# Substitutions in a minibinder against a Mycobacteriales EF hand domain-containing protein

Target sequence: MGAFTVAEAKAVFQKVDVSGDGYITLEEYAKAVEAYGFSSESAKESALAILARTDLDGDKRISLEEFLTLVS

Starting binder: SHRNRRLLRNLKKLRRLVESGKEPPYILMAIFMGHFEVARSFKRVDESVFDEMNRILDALERNYPGFDTSLIKAFKANIRRLRAAN

Predicted starting complex, target first:
């Protein structure tokens, strides 16, 4: 993944990270998905799929580093 | 399968949002990434799901010409890899 791709993924992360604390919670992601007309079930399914791939310590949050693994 | 059909319906909804040109493209990309991970969790992914994911990426390129193409290219490669392993 090149430097431009990392910057792009960071921009995506920052739009979802409403709290600005460097982590996306399951709730933040699901709320973002729901806001665009997806069902709560679908939003939760998407959030859990990301966490299952990225959440190594089980804290139900996605760091920027973990989020970057999704683009590789 | 019913999971594949539901995912396809959600992907078509996302494509319509992208085609509207009205929504913030980085948020639409974040939503796309979640749906890609849902597909990755399936034992088998229908070809129509792969086709729709590619259509969304094409629509992002077309409807948001200022949107960075490197991320789109990265996900087109990710779709190819998932399809090959399917």

All structures here, and every gain, loss or tie in binding, are computed rather than measured.

## Candidate 1: M33E and H35S

In binder helix 2, M33 rests against target F67 and L70, and H35 against target F38. How does predicted binding shift with M33E and H35S?

Result: It shifts downward. The binder moves, E33 hydrogen-bonds to the target L70 backbone but leaves F67, and S35 only grazes target S46. Lost hydrophobic packing may be responsible, though neither substitution is tested alone.

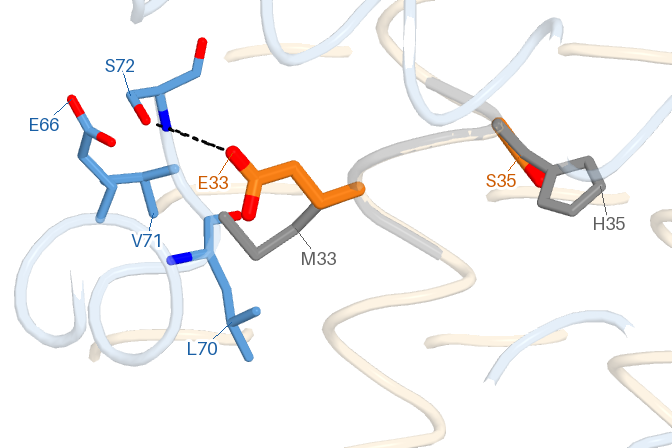
M33E and H35S near target L70 and V71, with old side chains gray, new ones orange and target residues blue. Dashes in these pictures mark polar contacts in a single prediction; only those that persist from model to model count as bonds in the text.

## Candidate 2: L17V

Binder L17, in helix 1, lies against target F38. What is the expected outcome of L17V relative to the running best?

Result: Binding is likely impaired. Valine only brushes target Y36 and seems too short to reach F38.

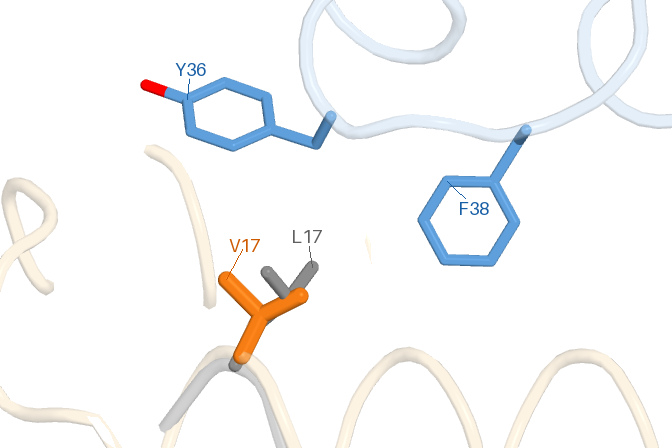
L17V with target Y36 and F38.

## Candidate 3: R6H

Binder R6, in helix 1, forms a salt bridge with target E41. Does R6H bind more tightly or more loosely in the model?

Result: More tightly, by prediction, and it becomes the running best. H6 hydrogen-bonds to target S42 instead. That short-range bond may be worth more than a flexible arginine's salt bridge.

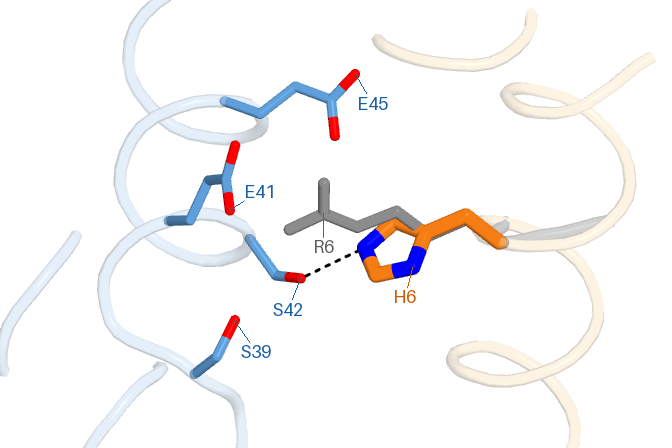
R6H with target E41 and S42.

## Candidate 4: P24D

Binder P24, in the loop before helix 2, touches target Y36. Does P24D shift predicted binding?

Result: It shifts sharply downward. The binder docks differently, with D24 forming a salt bridge to target R53. The new charge may favor this poorer arrangement.

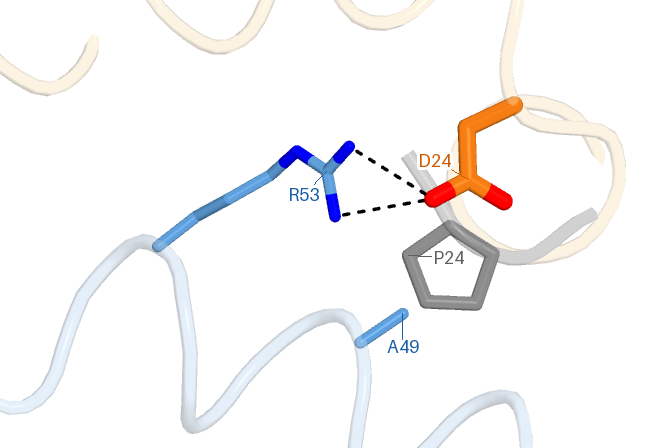
P24D with target A49 and R53, the old binder overlaid.

## Candidate 5: L17M and I31Y

Binder L17 contacts target F38, while I31, in helix 2, nestles among target V33, Y36 and F38. What should we expect from L17M with I31Y?

Result: Binding is likely much impaired, and the model cannot place the binder reliably. Tyrosine may be too bulky for this pocket, but L17M could also contribute.

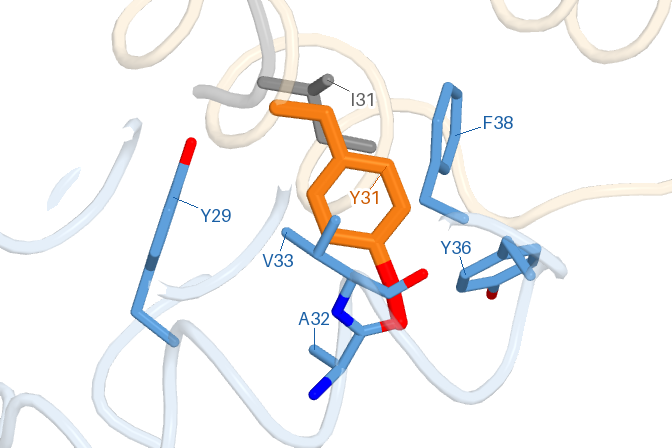
I31Y with target V33, Y36 and F38.

## Candidate 6: E23R

Binder loop residue E23 leans on target Y36. Is E23R predicted to tighten or loosen binding?

Result: It is predicted to loosen it. R23 still meets target Y36, which gains binder L17 and L28 as neighbors and loses P24. These contacts do not explain the decline.

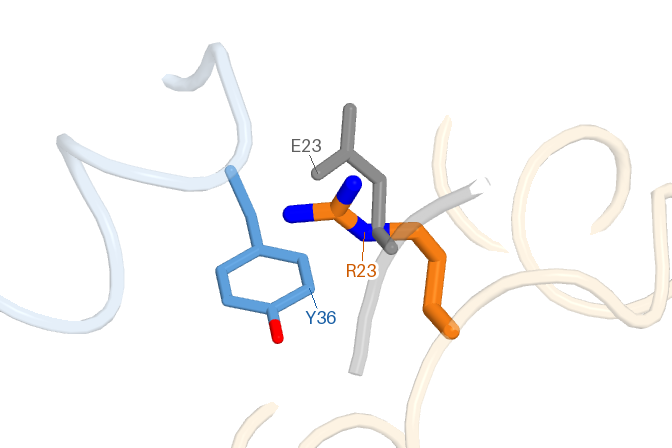
E23R with target Y36.

## Candidate 7: E23R and D68L

Binder E23 touches target Y36, and D68, in the loop before helix 4, presses against the similarly charged target E8. How does computed binding shift with E23R and D68L?

Result: It shifts strongly upward, and both substitutions join the running best. R23 stays on target Y36, while L68 packs against target E8 and V12. Since E23R alone does worse, D68L probably drives the gain, replacing charge repulsion with hydrophobic contact.

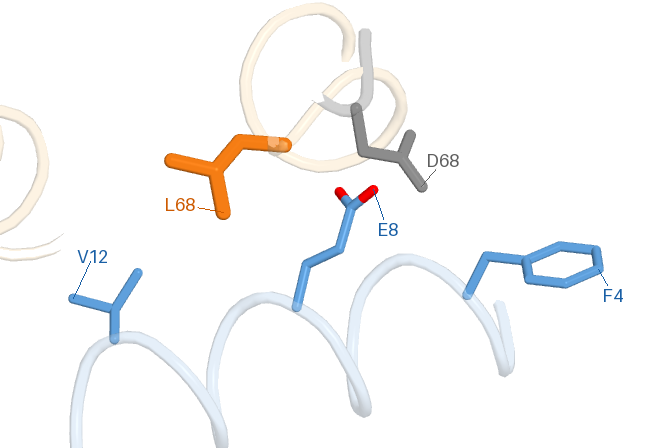
D68L with target F4, E8 and V12.

## Candidate 8: F75Y

Binder F75, in helix 4, sits against target V71. How is F75Y expected to compare with the running best?

Result: Binding is likely improved, and F75Y is carried forward. The ring stays on V71 while tyrosine adds a hydrogen bond to the target L70 backbone, a plausible source of the gain. Binder R23 also picks up a bond to the target A35 backbone.

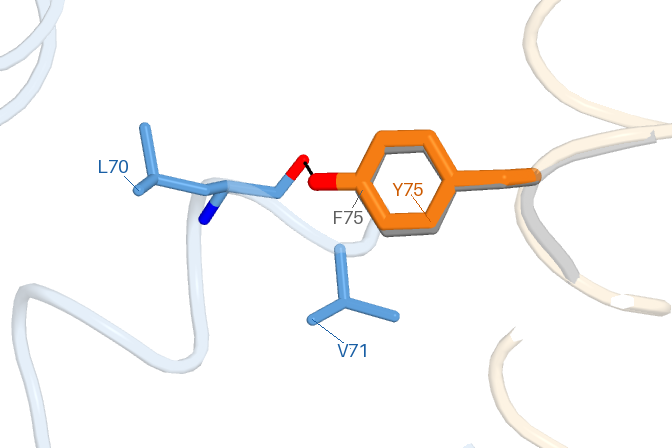
F75Y with target L70 and V71.

## Candidate 9: N10V

Binder N10, in helix 1, touches target F38 and hydrogen-bonds to target S42. Does N10V give tighter or looser modelled binding?

Result: Neither; it is predicted to bind about as well, and N10 stays. Valine keeps the F38 contact. Target S42 loses its bonds to binder positions 6 and 10 but gains one to binder H35, which may compensate.

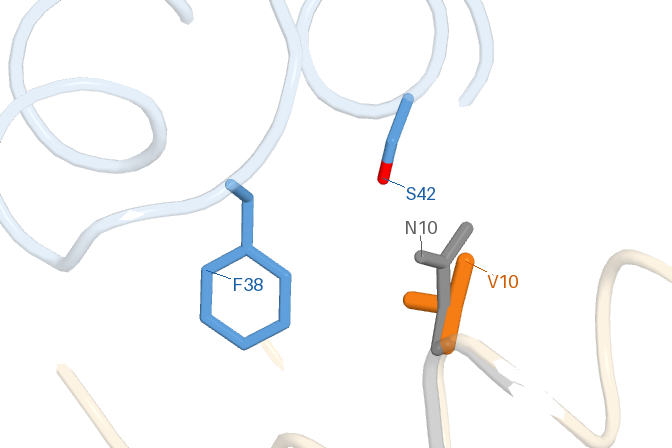
N10V with target F38 and S42.

## Candidate 10: K13E

Binder K13, in helix 1, hydrogen-bonds to the target G37 backbone and lies along target F38. Does predicted binding shift with K13E?

Result: It hardly shifts, and K13 stays. Glutamate keeps the F38 contact without the hydrogen bond, suggesting that the bond contributes little.

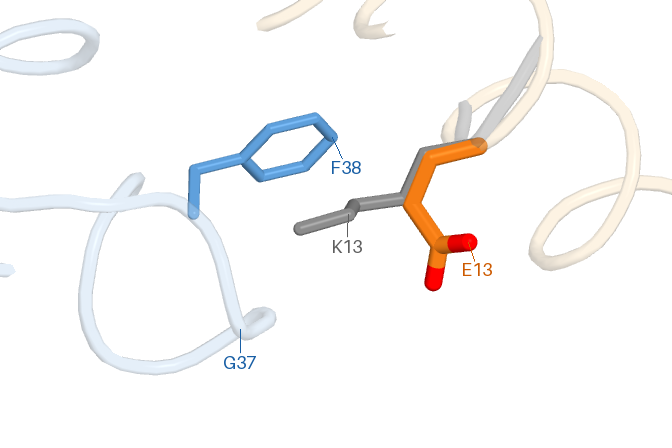
K13E with target G37 and F38.

## Candidate 11: L17A and Y75Q

Binder L17 now contacts target Y36 and F38, while Y75 covers target V71 and bonds to the L70 backbone. What is the expected effect of L17A with Y75Q?

Result: Binding is likely severely impaired. A17 has no lasting target contact, and Q75 only skims L70 and V71. Packing is lost at two separate sites, and either loss or both could account for the drop.

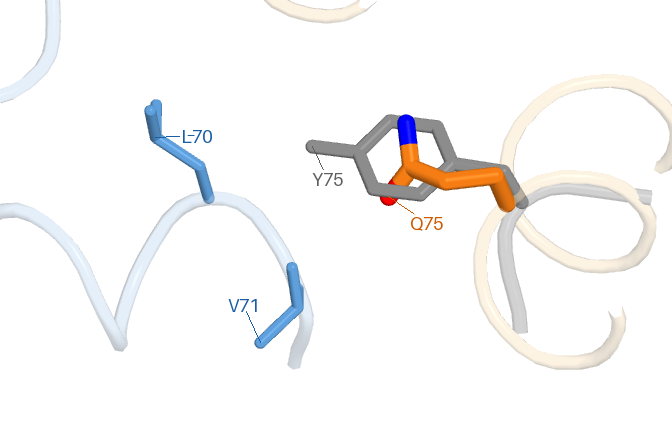
Y75Q with target L70 and V71.

## Candidate 12: R40M

Binder R40, in helix 2, lies against target R53, although both are positive. Does the model have R40M binding more tightly or more loosely?

Result: More loosely, by prediction. Methionine scarcely reaches R53, and binder Y75 and N78 lose their hydrogen bonds to the target backbone. These losses may outweigh any relief from repulsion.

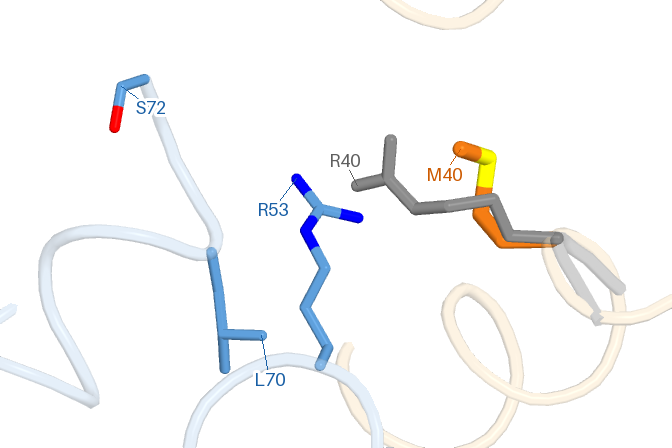
R40M with target R53, L70 and S72.

## Candidate 13: M33F

Binder M33 packs against target F67 and L70. Which way, if any, does M33F shift predicted binding?

Result: It shifts downward. F33 reaches target V12, F67 and V71 but leaves L70, and binder N78 loses its bond to the V71 backbone. A rigid ring may fit this hydrophobic patch less well than flexible methionine.

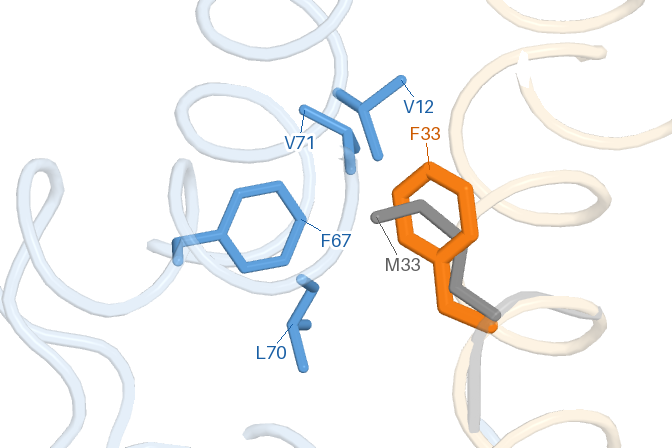
M33F with target V12, F67, L70 and V71.

## Candidate 14: K13D

Binder K13 touches target F38 and bonds to the target G37 backbone. What outcome is expected for K13D?

Result: Binding is likely comparable, and K13 again stays. Like glutamate, aspartate keeps only the F38 contact, so charge seems unimportant here.

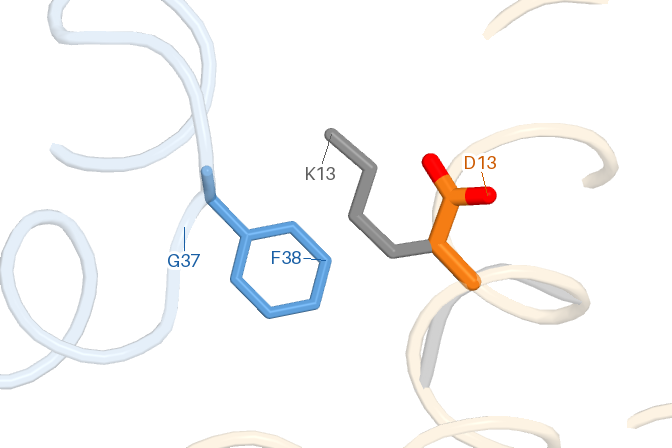
K13D with target G37 and F38.

## Candidate 15: M33Q and A74R

Binder M33 contacts target F67 and L70, while A74, in helix 4, grazes target T5 and V71. Is binding predicted to be tighter or looser with M33Q and A74R?

Result: Much looser, by prediction. The binder slides, and Q33 leaves F67 while hydrogen-bonding to target R53 and the L70 backbone. R74 hardly meets target S72. As in candidate 1, a polar residue at 33 may suit the patch poorly, but the second substitution prevents firm attribution.

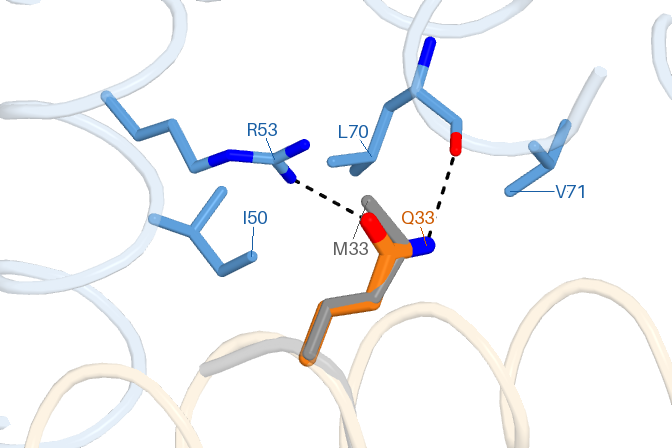
M33Q with target R53 and L70, the old binder overlaid.

## Candidate 16: N4Q

Binder N4, in helix 1, makes no lasting contact with the target. Does N4Q shift computed binding?

Result: It stays about level, and N4 is retained. Glutamine also stays clear of the target, which probably explains the tie.

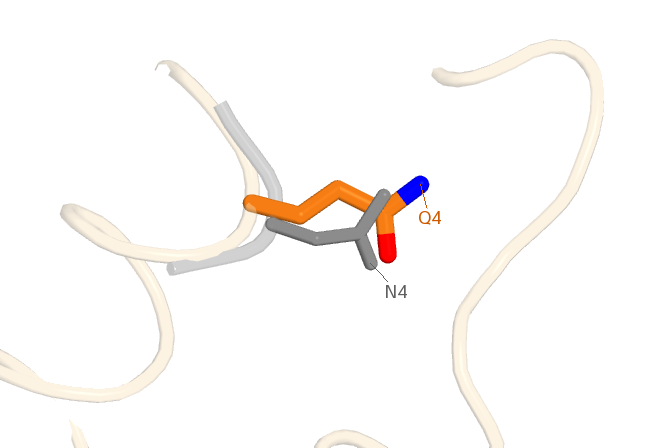
N4Q, with no target residue near enough to draw.

## Candidate 17: P24A

In the running best, binder P24 only brushes target Y36. How is P24A expected to fare?

Result: Binding is likely comparable, so P24 stays. A24 makes a backbone hydrogen bond with Y36, with no evident benefit. Proline itself appears dispensable.

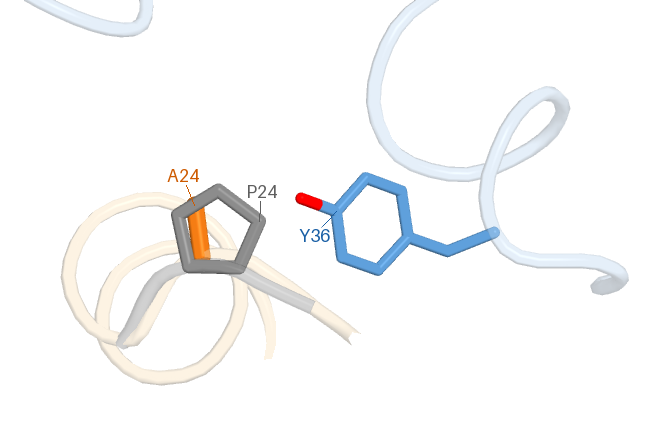
P24A with target Y36.

## Candidate 18: P24I

Binder P24 has just that light contact with target Y36. Does P24I tighten or loosen predicted binding?

Result: Neither; it is predicted to bind about as well and is not kept. Isoleucine merely grazes target K15 and Y36, so its extra bulk probably finds little to pack against.

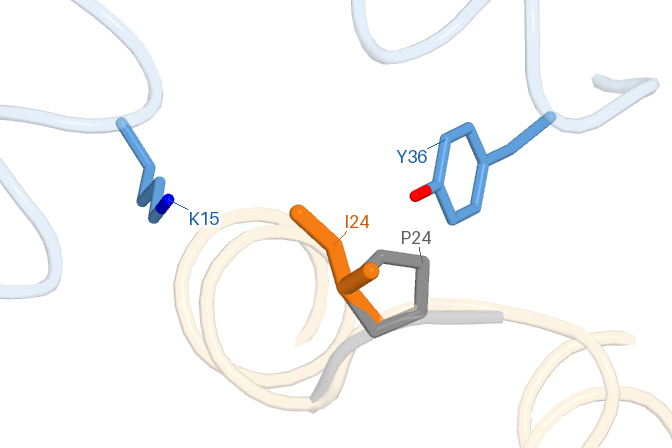
P24I with target K15 and Y36.

## The overall best design

The best design is candidate 8, which carries R6H, E23R, D68L and F75Y. It is predicted to bind far better than the start, with a confidently modelled interface.

Final sequence: SHRNRHLLRNLKKLRRLVESGKRPPYILMAIFMGHFEVARSFKRVDESVFDEMNRILDALERNYPGFLTSLIKAYKANIRRLRAAN

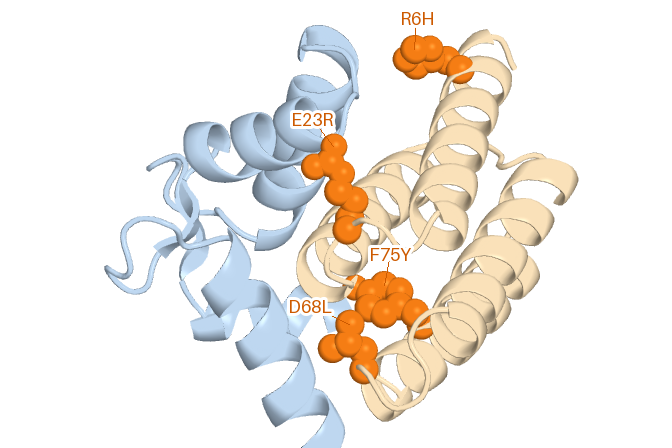
The final complex, with the target pale blue, the binder pale orange and substituted side chains as orange spheres.

## What this target wants

The predictions favor well-fitted hydrophobic side chains. Target Y36 and F38 are covered by binder L14, L17, I27, L28, I31 and H35, with leucine preferred over valine at 17. Target F67 and L70 favor methionine at binder position 33. Beside target E8 and V12, leucine at 68 appears much better than aspartate. At 75, tyrosine supplies both a ring for target V71 and a hydrogen bond to the L70 backbone.

Among polar contacts, the models favor histidine over arginine at binder position 6, near target S42, and arginine over methionine at 40. Binder R3 and E37 form salt bridges with target E45 and R53, though neither position is varied. Binder positions 4, 10 and 13 tolerate the substitutions tried, and 24 accepts alanine or isoleucine.

The predictions argue against aspartate at binder position 24, a shorter side chain at 17, phenylalanine at 33, and E23R on its own. Polar residues at 33, serine at 35, tyrosine at 31 and glutamine at 75 also look risky, although each is tested only alongside another substitution.